# Recognition of a Helix-Turn-Helix Protein by a Nanobody

A small helical protein confronts a binder with a mixed surface. Charged side chains, which are costly to strip of water, stand beside nonpolar ones, which are favorable to bury, and the binder must suit both within a small area. The target here is a helix-turn-helix domain-containing protein from Lactobacillales, and the binder is a nanobody (VHH). All structures and binding outcomes below are computed predictions, and none comes from a laboratory measurement.

Target sequence: MKELIDLVIDAKAGNEEAMLELLQRFEPLFLKEATRCGQLDLDCLQELREHFIEHIYKYEIRCNCIE

Starting nanobody: EVQLVESGGGLVQAGGSLRLSCAASGFTGRIVPMTWYRQAPGKEREWVAAIFSSGSTAYADSVKGRFTISRDNSKNTVYLQMNSLKPEDTAVYYCNVNTLSTSGRLSQYWGQGTQVTVSS

The predicted pose of the binder on its target:
């Protein structure tokens, strides 16, 4: 969880590598959710990726970084 | 090739308003999202606002209720309406664009920035 939250913080701050890492980590879930009866729905896959990016920006992060 | 051009910055008194524009050209793929960031001298760049392909918007807490992001899809242009400006809004404002290809490739682009200065 800490590594994931660090990626979210960095991605919101405009770090391209952090956003790419997040997308790559969740790609298997996107593929699973976009597949129906063994058929991949490419439009759904793209929507899941876009919606995920939207969620990253809208996510309210409980931050432990101030110690 | 890919170009982002910010405009609309300037000097304004506290309580005043400015409208920033960012014209985007040369892109292949879907733009998701278009965003504004800002950076004051000696400080880290901070996110300000985003507009998504859905038309949905998001704002940093420090600007909610004062700034409004909007988009003209026919011109690939994003706007930031800044009202009730405060001296702490003084920064270089950057347009940022993310593109997402149909294969899932993410690419990020930055403009050169426009200065906003808010005097007390």
């Amino acid at each position: 969880m800490k590594e994931l939250i660090d990626l979210v913080i960095d991605a919101k701050a405009g770090n391209e590598e952090a956003m790419l890492e997040l997308l790559q980590r969740f790609e298997p879930l996107f593929l699973k959710e976009a597949t129906r009866c063994g058929q991949l729905d490419l439009d759904c896959l793209q929507e899941l990726r876009e919606h995920f990016i939207e969620h990253i920006y809208k996510y309210e992060i409980r931050c432990n970084c101030i110690e | 090739e890919v170009q982002l051009v910010e405009s609309g910055g300037g000097l304004v008194q506290a309580g005043g308003s400015l409208r920033l524009s960012c014209a985007a050209s040369g892109f292949t793929g879907r733009i998701v999202p278009m965003t504004w960031y800002r950076q004051a001298p000696g400080k880290e760049r901070e996110w300000v606002a985003a507009i998504f392909s859905s038309g949905s918007t998001a704002y940093a807490d420090s600007v909610k209720g004062r700034f409004t992001i909007s988009r003209d899809n026919s011109k690939n242009t994003v706007y930031l309406q800044m009202n009730s400006l405060k001296p702490e809004d003084t920064a270089v404002y950057y347009c940022n664009v993310n593109t997402l290809s149909t294969s899932g490739r993410l690419s990020q682009y930055w403009g050169q920035g426009t200065q906003v200065t808010v005097s007390s």

Residues are numbered sequentially along each chain, without an antibody numbering scheme. Every substitution is in the nanobody, and each mutant is compared with the parent, the best design up to that point.

In the starting model, CDR1 and CDR2 face the target helix bearing Glu50, Glu54, Tyr57 and Lys58. CDR3 spans from that helix to another bearing Met19 and Leu23, while framework residues meet the target's turn around Gly14.

## The binding loops across two helices

The first mutant is R30K/S53T/L100I. In the parent, Arg30 forms a salt bridge with the target's Glu50, Ser53 hydrogen-bonds to the same glutamate, and Leu100 lies against the target's Gln46 and Arg49. The mutant is expected to be a weaker binder and is set aside. Lys30 keeps the salt bridge, but Thr53 loses the hydrogen bond, and Ile100 trades side-chain packing with Gln46 for contact with the target's Leu23. Either branched newcomer may fit poorly, though their effects cannot be separated.

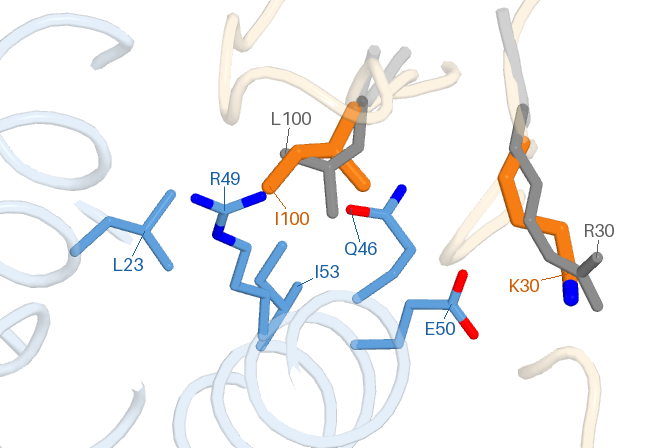
L100I and R30K beside the target's Gln46, Arg49 and Glu50, with old side chains in gray, new ones in orange and target residues in blue. Each close-up shows one of several predicted models, with close polar atoms joined by dashes; a bond that most other predictions lack is treated as absent in the text.

Q108F replaces a CDR3 glutamine that rests against the target's Glu16. Predicted binding is essentially unchanged, so the parent stays. The phenyl ring reaches the target's Gly14 and Met19 as well, and the nanobody's Leu106 gains contact with Leu20, but Ser53 loses its hydrogen bond to Glu50. The gains and the loss may cancel.

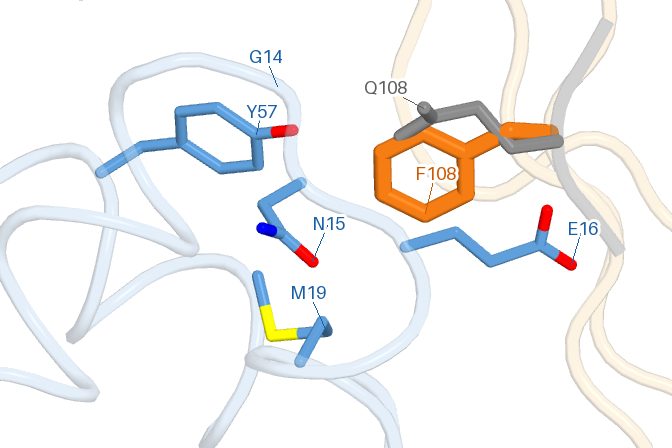
Q108F with the target's Gly14, Asn15, Glu16 and Met19.

T35W/T57A/L106E alters Thr35, which touches the target's Tyr57; the nanobody's own Thr57, which grazes the target's Lys58; and Leu106, which covers the target's Met19 and Leu23. The combination is predicted to weaken binding greatly, and no reliable complex emerges. A carboxylate on a nonpolar patch and a bulky indole in a threonine's place are both plausible causes.

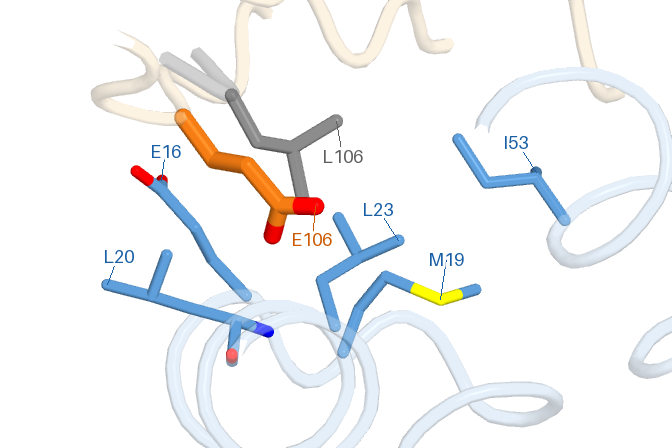
L106E, overlaid on the parent's pose, with the target's Met19, Leu20 and Leu23.

In S56F/S103L/G104I, Ser56 starts out hydrogen-bonded to the target's Glu54 and Lys58, while Ser103 and Gly104 only brush its Arg49. A much weaker binder is expected, again without a dependable binding geometry. Phenylalanine cannot replace the serine's hydrogen bonds, and isoleucine may forbid a backbone shape that glycine allows, but neither explanation is tested alone.

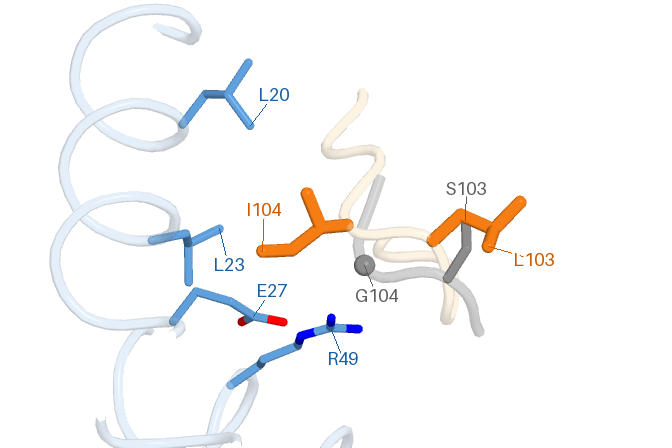
G104I and S103L near the target's Leu20, Leu23, Glu27 and Arg49.

## CDR3 and the surface from Gly14 to Leu23

P33A/T102E/Q108F changes Pro33, which sits against the target's Tyr57; Thr102, whose backbone hydrogen-bonds to the target's Arg49; and Gln108, beside the target's Glu16. This mutant is expected to be a stronger binder and becomes the parent.

Ala33 still meets Tyr57, Glu102 makes only glancing contacts, and Phe108 covers Gly14, Glu16 and Met19. The nanobody's Val32 now reaches Ile53, its Asn98 hydrogen-bonds to Tyr57, and its Leu106 adds Leu20, although Trp47 and Ala58 each give up some packing. The interface seems to settle differently as a whole. Since Q108F alone made no clear difference, the gain probably needs at least one of the other substitutions.

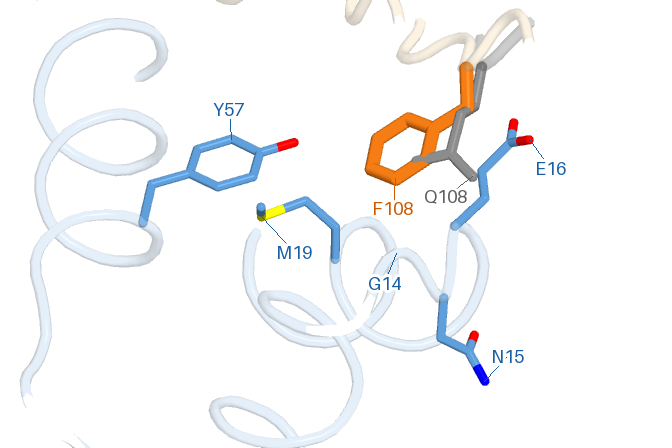
Q108F alongside the target's Gly14, Glu16 and Met19.

The next mutant, S101L/L106K/F108Y, involves three CDR3 positions. The backbone of Ser101 bonds to the target's Gln46, Leu106 covers Met19, Leu20 and Leu23, and Phe108 lies over Gly14, Glu16 and Met19. Predicted binding weakens sharply, and the parent is retained. Tyr108 preserves the ring's contacts, but Leu101 loses the backbone bond and Lys106 leaves the nonpolar patch, merely grazing Glu16. These losses are likelier causes than the added hydroxyl.

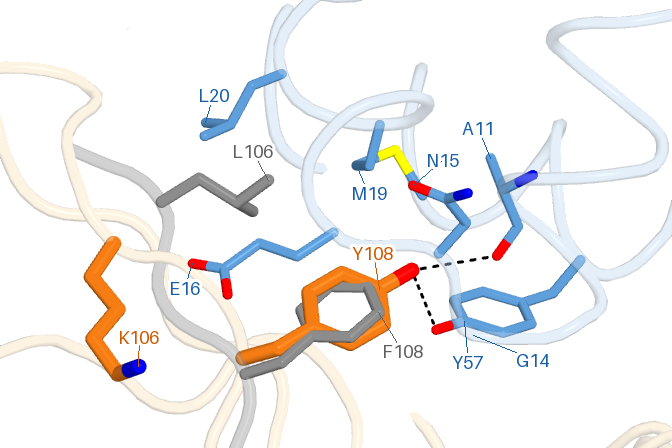
F108Y and L106K with the target's Gly14, Glu16, Met19 and Leu20.

L106W puts an indole in place of the leucine over the target's Met19, Leu20 and Leu23. The mutant is expected to bind about as well as the parent and is not adopted. Trp106 keeps those contacts and extends to the target's Glu16 and Ile53, while the nanobody's Phe108 loses Met19 and its Ala33 loses Tyr57. The patch apparently has room for a larger nonpolar group, but the added contact may come at the expense of other residues.

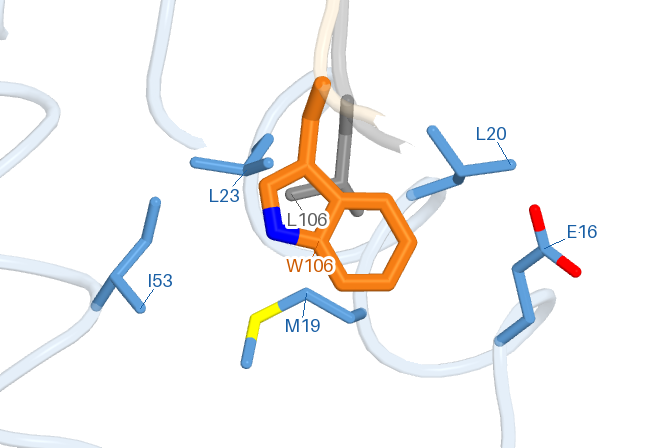
L106W among the target's Glu16, Met19, Leu20, Leu23 and Ile53.

S107G removes a serine side chain that only skims the target's Glu16. This substitution is predicted to strengthen binding greatly, and the mutant becomes the parent. Gly107 itself has no persistent contact with the target. Instead, the nanobody's Asn98 packs against Tyr57 and its Leu100 gains Glu50, while Phe108 lets go of Met19. Glycine permits backbone angles that other residues resist, so it may let CDR3 seat itself with less strain. The contacts alone do not explain so large an effect.

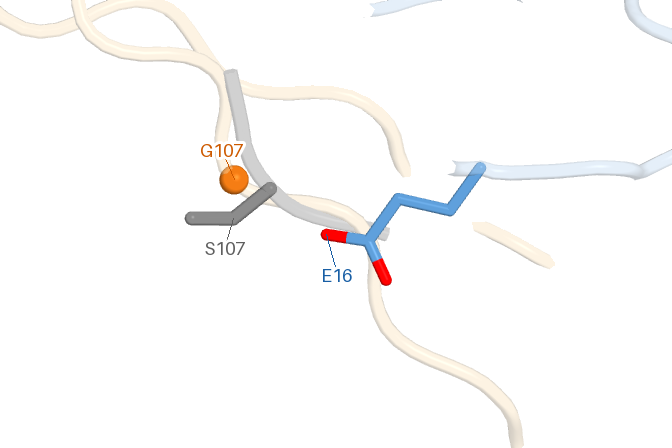
S107G next to the target's Glu16.

L100P/S103N/L106F replaces Leu100, now nestled among the target's Gln46, Arg49, Glu50 and Ile53, along with Ser103, at the fringe of Arg49, and Leu106, on the nonpolar patch. The expected result is a far weaker binder. Phe106 still covers the patch, but Pro100 retains only a slight touch on Gln46, Asn103 has no lasting contact, and Ser101 loses its backbone bond. Proline is the leading suspect, since it both shortens the side chain and constrains the loop.

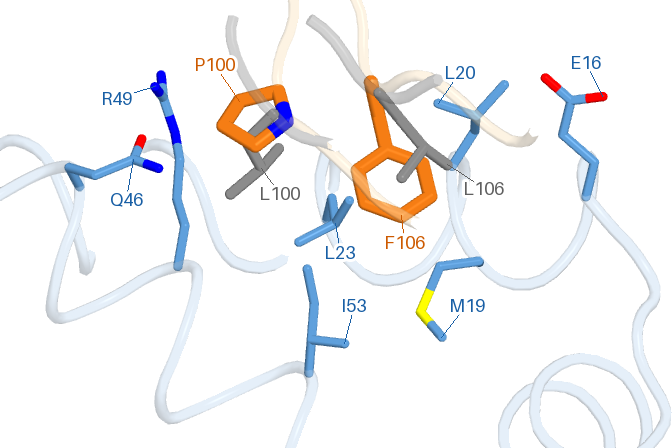
L106F and L100P with the target's Met19, Leu20, Leu23, Gln46 and Arg49.

## The helical face from Gln46 to Lys58

L100D introduces an acid where the leucine meets the target's Gln46, Arg49, Glu50 and Ile53. It is predicted to weaken binding severely. Asp100 forms a salt bridge with Arg49 and a backbone hydrogen bond to Gln46, but it also lies close to the like charge of Glu50 and gives up the leucine's packing. The ion pair probably cannot pay for repulsion, desolvation and lost nonpolar contact. Although the site is lined with polar residues, their carbon stems appear to suit a hydrocarbon partner.

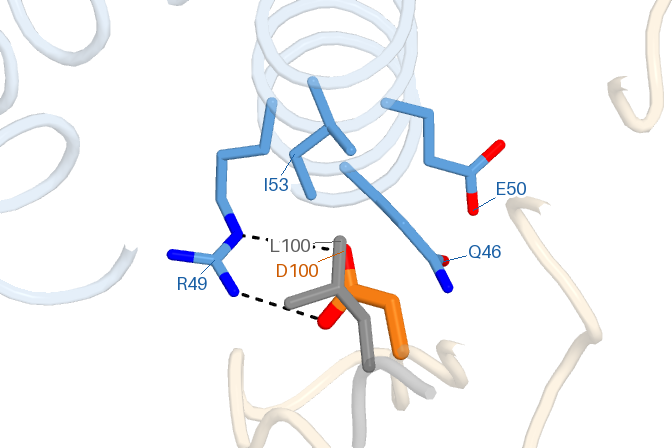
L100D among the target's Gln46, Arg49, Glu50 and Ile53.

V32L lengthens a CDR1 side chain that touches the target's Glu50 and Ile53. The mutant is expected to be a much weaker binder. Leu32 meets the same residues, while the nanobody's Thr35 loses Tyr57 and its Tyr37 adds packing against Lys12. The extra length may push the nanobody slightly out of position, though these small shifts hardly account for the size of the loss.

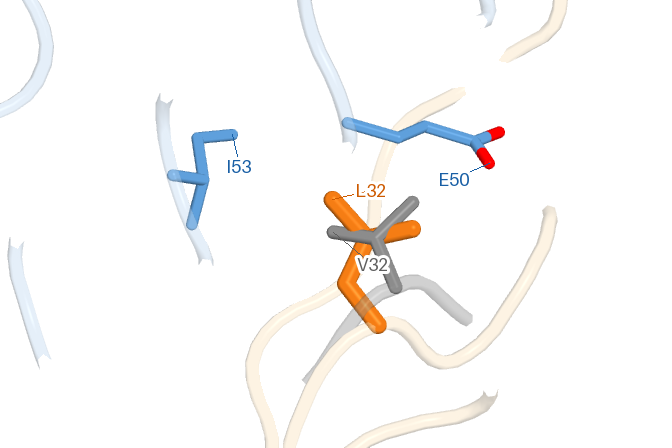
V32L beside the target's Glu50 and Ile53.

F52Y/N96D/L106V changes Phe52, which lies across the target's Glu54, Tyr57 and Lys58; Asn96, at the edge of Tyr57; and Leu106, over Met19, Leu20 and Leu23. Predicted binding is far weaker, and the nanobody cannot be placed with confidence. Valine may be too short for the patch, or the new hydroxyl or charge may be poorly accommodated.

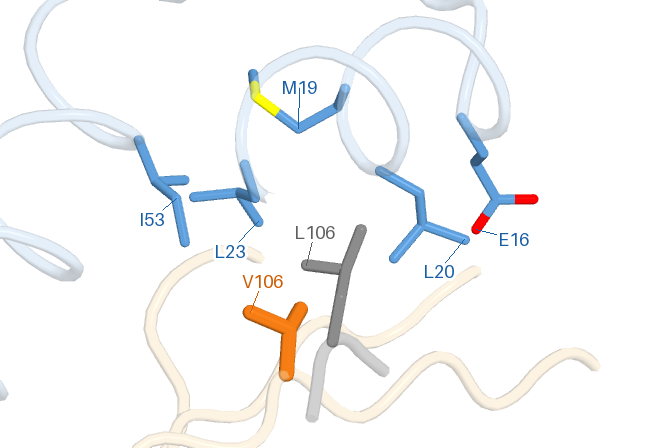
L106V with the target's Met19, Leu20 and Leu23.

F52R/N96L/L106V varies the same positions, with the same parental contacts at stake. It too is expected to be a much weaker binder and yields no trustworthy complex. Arginine could pair with the target's Glu54 but would also approach its Lys58. Because both mutants share L106V, neither establishes what position 52 or 96 tolerates.

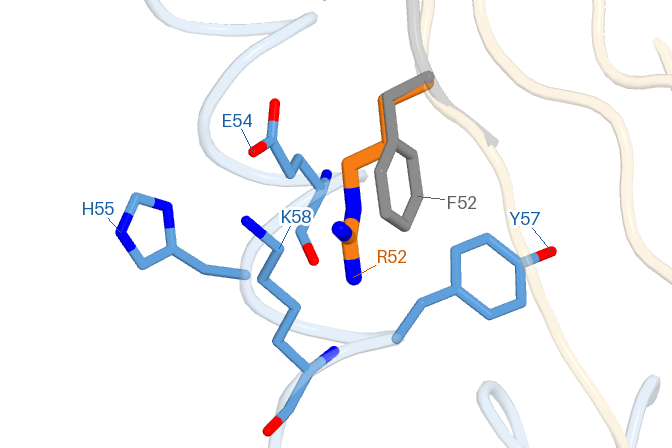
F52R, overlaid on the parent's pose, with the target's Glu54, Tyr57 and Lys58.

## The Gly14 turn and the contacts between the helices

F108L exchanges the ring that now rests on the target's Gly14, Asn15 and Glu16 for an aliphatic side chain. The substitution is predicted to weaken binding. Leu108 reaches only Glu16, and the nanobody's Thr35 and Leu100 lose contact with Tyr57 and Glu50, respectively. A flat ring may cover the turn better in this parent. That advantage seems to depend on context, since glutamine did about as well as phenylalanine in the starting design.

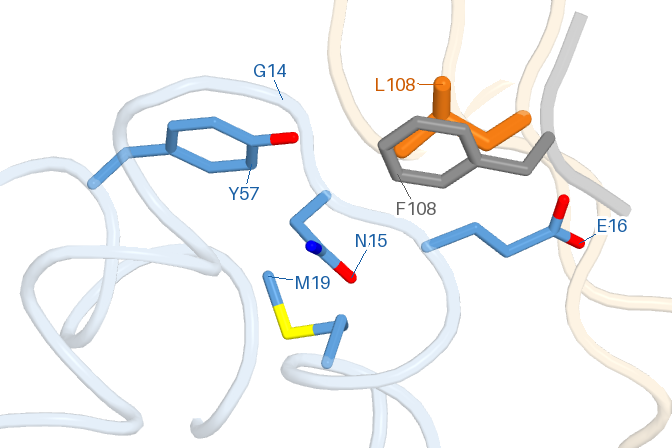
F108L with the target's Gly14, Asn15 and Glu16.

T35D/L100V/S101H alters Thr35, against the target's Tyr57; Leu100, in its site between Gln46 and Ile53; and Ser101, whose backbone bonds to Gln46. A large loss of binding is predicted. Asp35 hydrogen-bonds to Tyr57 and His101 keeps the backbone bond, but Val100 no longer packs against Glu50 or Ile53. The shorter side chain and the partly buried aspartate could both contribute.

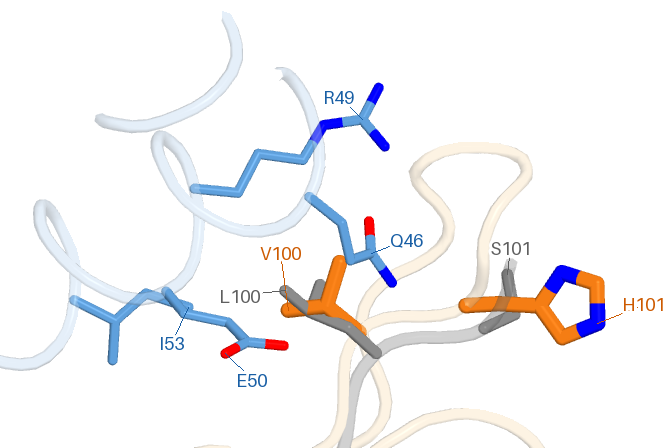
L100V and S101H with the target's Gln46, Arg49, Glu50 and Ile53.

T57L replaces the nanobody threonine that grazes the target's Lys58. No appreciable change in binding is expected, and the parent stands. Leu57 is just as peripheral, so its greater hydrophobicity presumably finds nothing to bury.

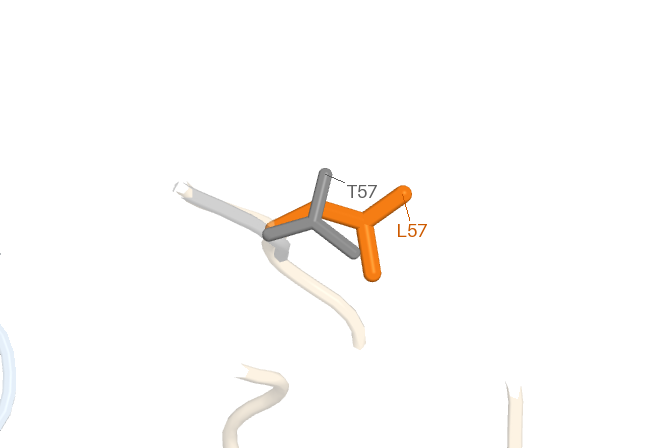
T57L, with no target residue near enough to be drawn.

L100I, now on its own, swaps the leucine among the target's Gln46, Arg49, Glu50 and Ile53 for its isomer. The mutant is expected to be a far weaker binder. Ile100 makes a backbone bond to Gln46 but packs only against Arg49, and the nanobody's Thr35 and Asn98 both lose packing with Tyr57. With size and hydrophobicity nearly unchanged, shape is the likely cause: branching next to the backbone seems to keep isoleucine, like valine, from filling the site.

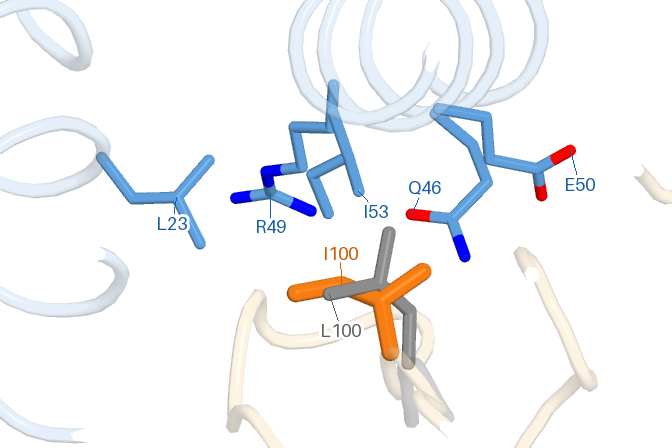
L100I with the target's Gln46, Arg49, Glu50 and Ile53.

L106K, also alone, puts a lysine in place of the leucine on the target's Met19, Leu20 and Leu23. It is predicted to weaken binding drastically. Lys106 still touches the same residues, while the nanobody's Leu100 loses Glu50. The likely cost is holding a charged group near a nonpolar surface, which shows that similar contacts need not be equally favorable.

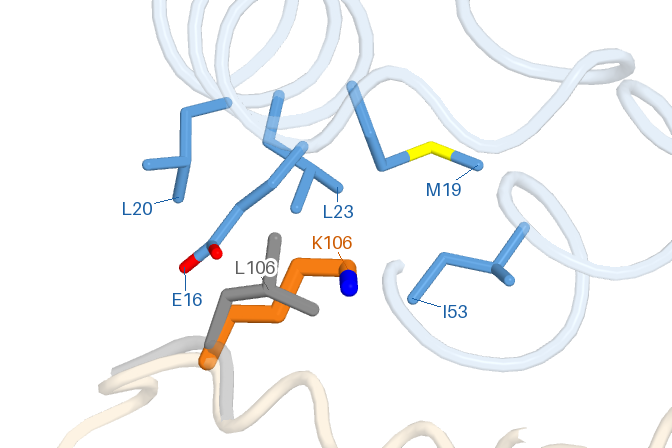
L106K against the target's Met19, Leu20 and Leu23.

## The whole interface

The best design is the starting nanobody with P33A/T102E/S107G/Q108F. It is expected to be a much stronger binder than the start, and its interface is modelled with confidence.

Final nanobody: EVQLVESGGGLVQAGGSLRLSCAASGFTGRIVAMTWYRQAPGKEREWVAAIFSSGSTAYADSVKGRFTISRDNSKNTVYLQMNSLKPEDTAVYYCNVNTLSESGRLGFYWGQGTQVTVSS

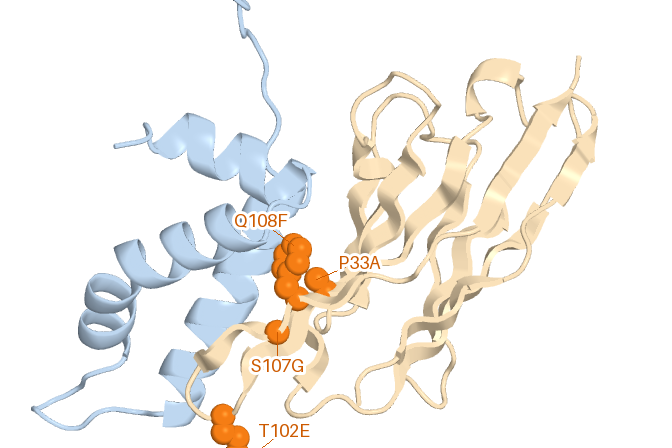
The final complex, with the target in pale blue, the nanobody in pale orange and the side chains that differ from the start as orange spheres.

The predictions favor a binder with closely fitted nonpolar side chains. Nanobody position 100 prefers leucine, which spans the target's Gln46, Arg49, Glu50 and Ile53. Position 106 needs a sizable nonpolar group over Met19, Leu20 and Leu23, with leucine and tryptophan about equal. Valine suits position 32 better than leucine, and phenylalanine suits position 108, over the Gly14 turn, better than leucine. Glycine at position 107 gives the largest predicted gain, probably through the shape of the loop.

Around these positions, the model keeps polar partners for the target's charges: Arg30 and Ser53 for Glu50, Ser54 for Glu54, and Ser56 for Glu54 and Lys58. The nanobody's Ala33, Thr35, Trp47, Phe52 and Asn98 surround the target's Tyr57, while its Tyr37 and Arg45 hydrogen-bond to the backbone around Gly14. None of these residues is varied alone, so their individual worth is uncertain.

The predictions argue against charge at position 100 or 106, even when a salt bridge forms, and against shorter or β-branched replacements for Leu100. They give no reward for adding nonpolar bulk at the rim.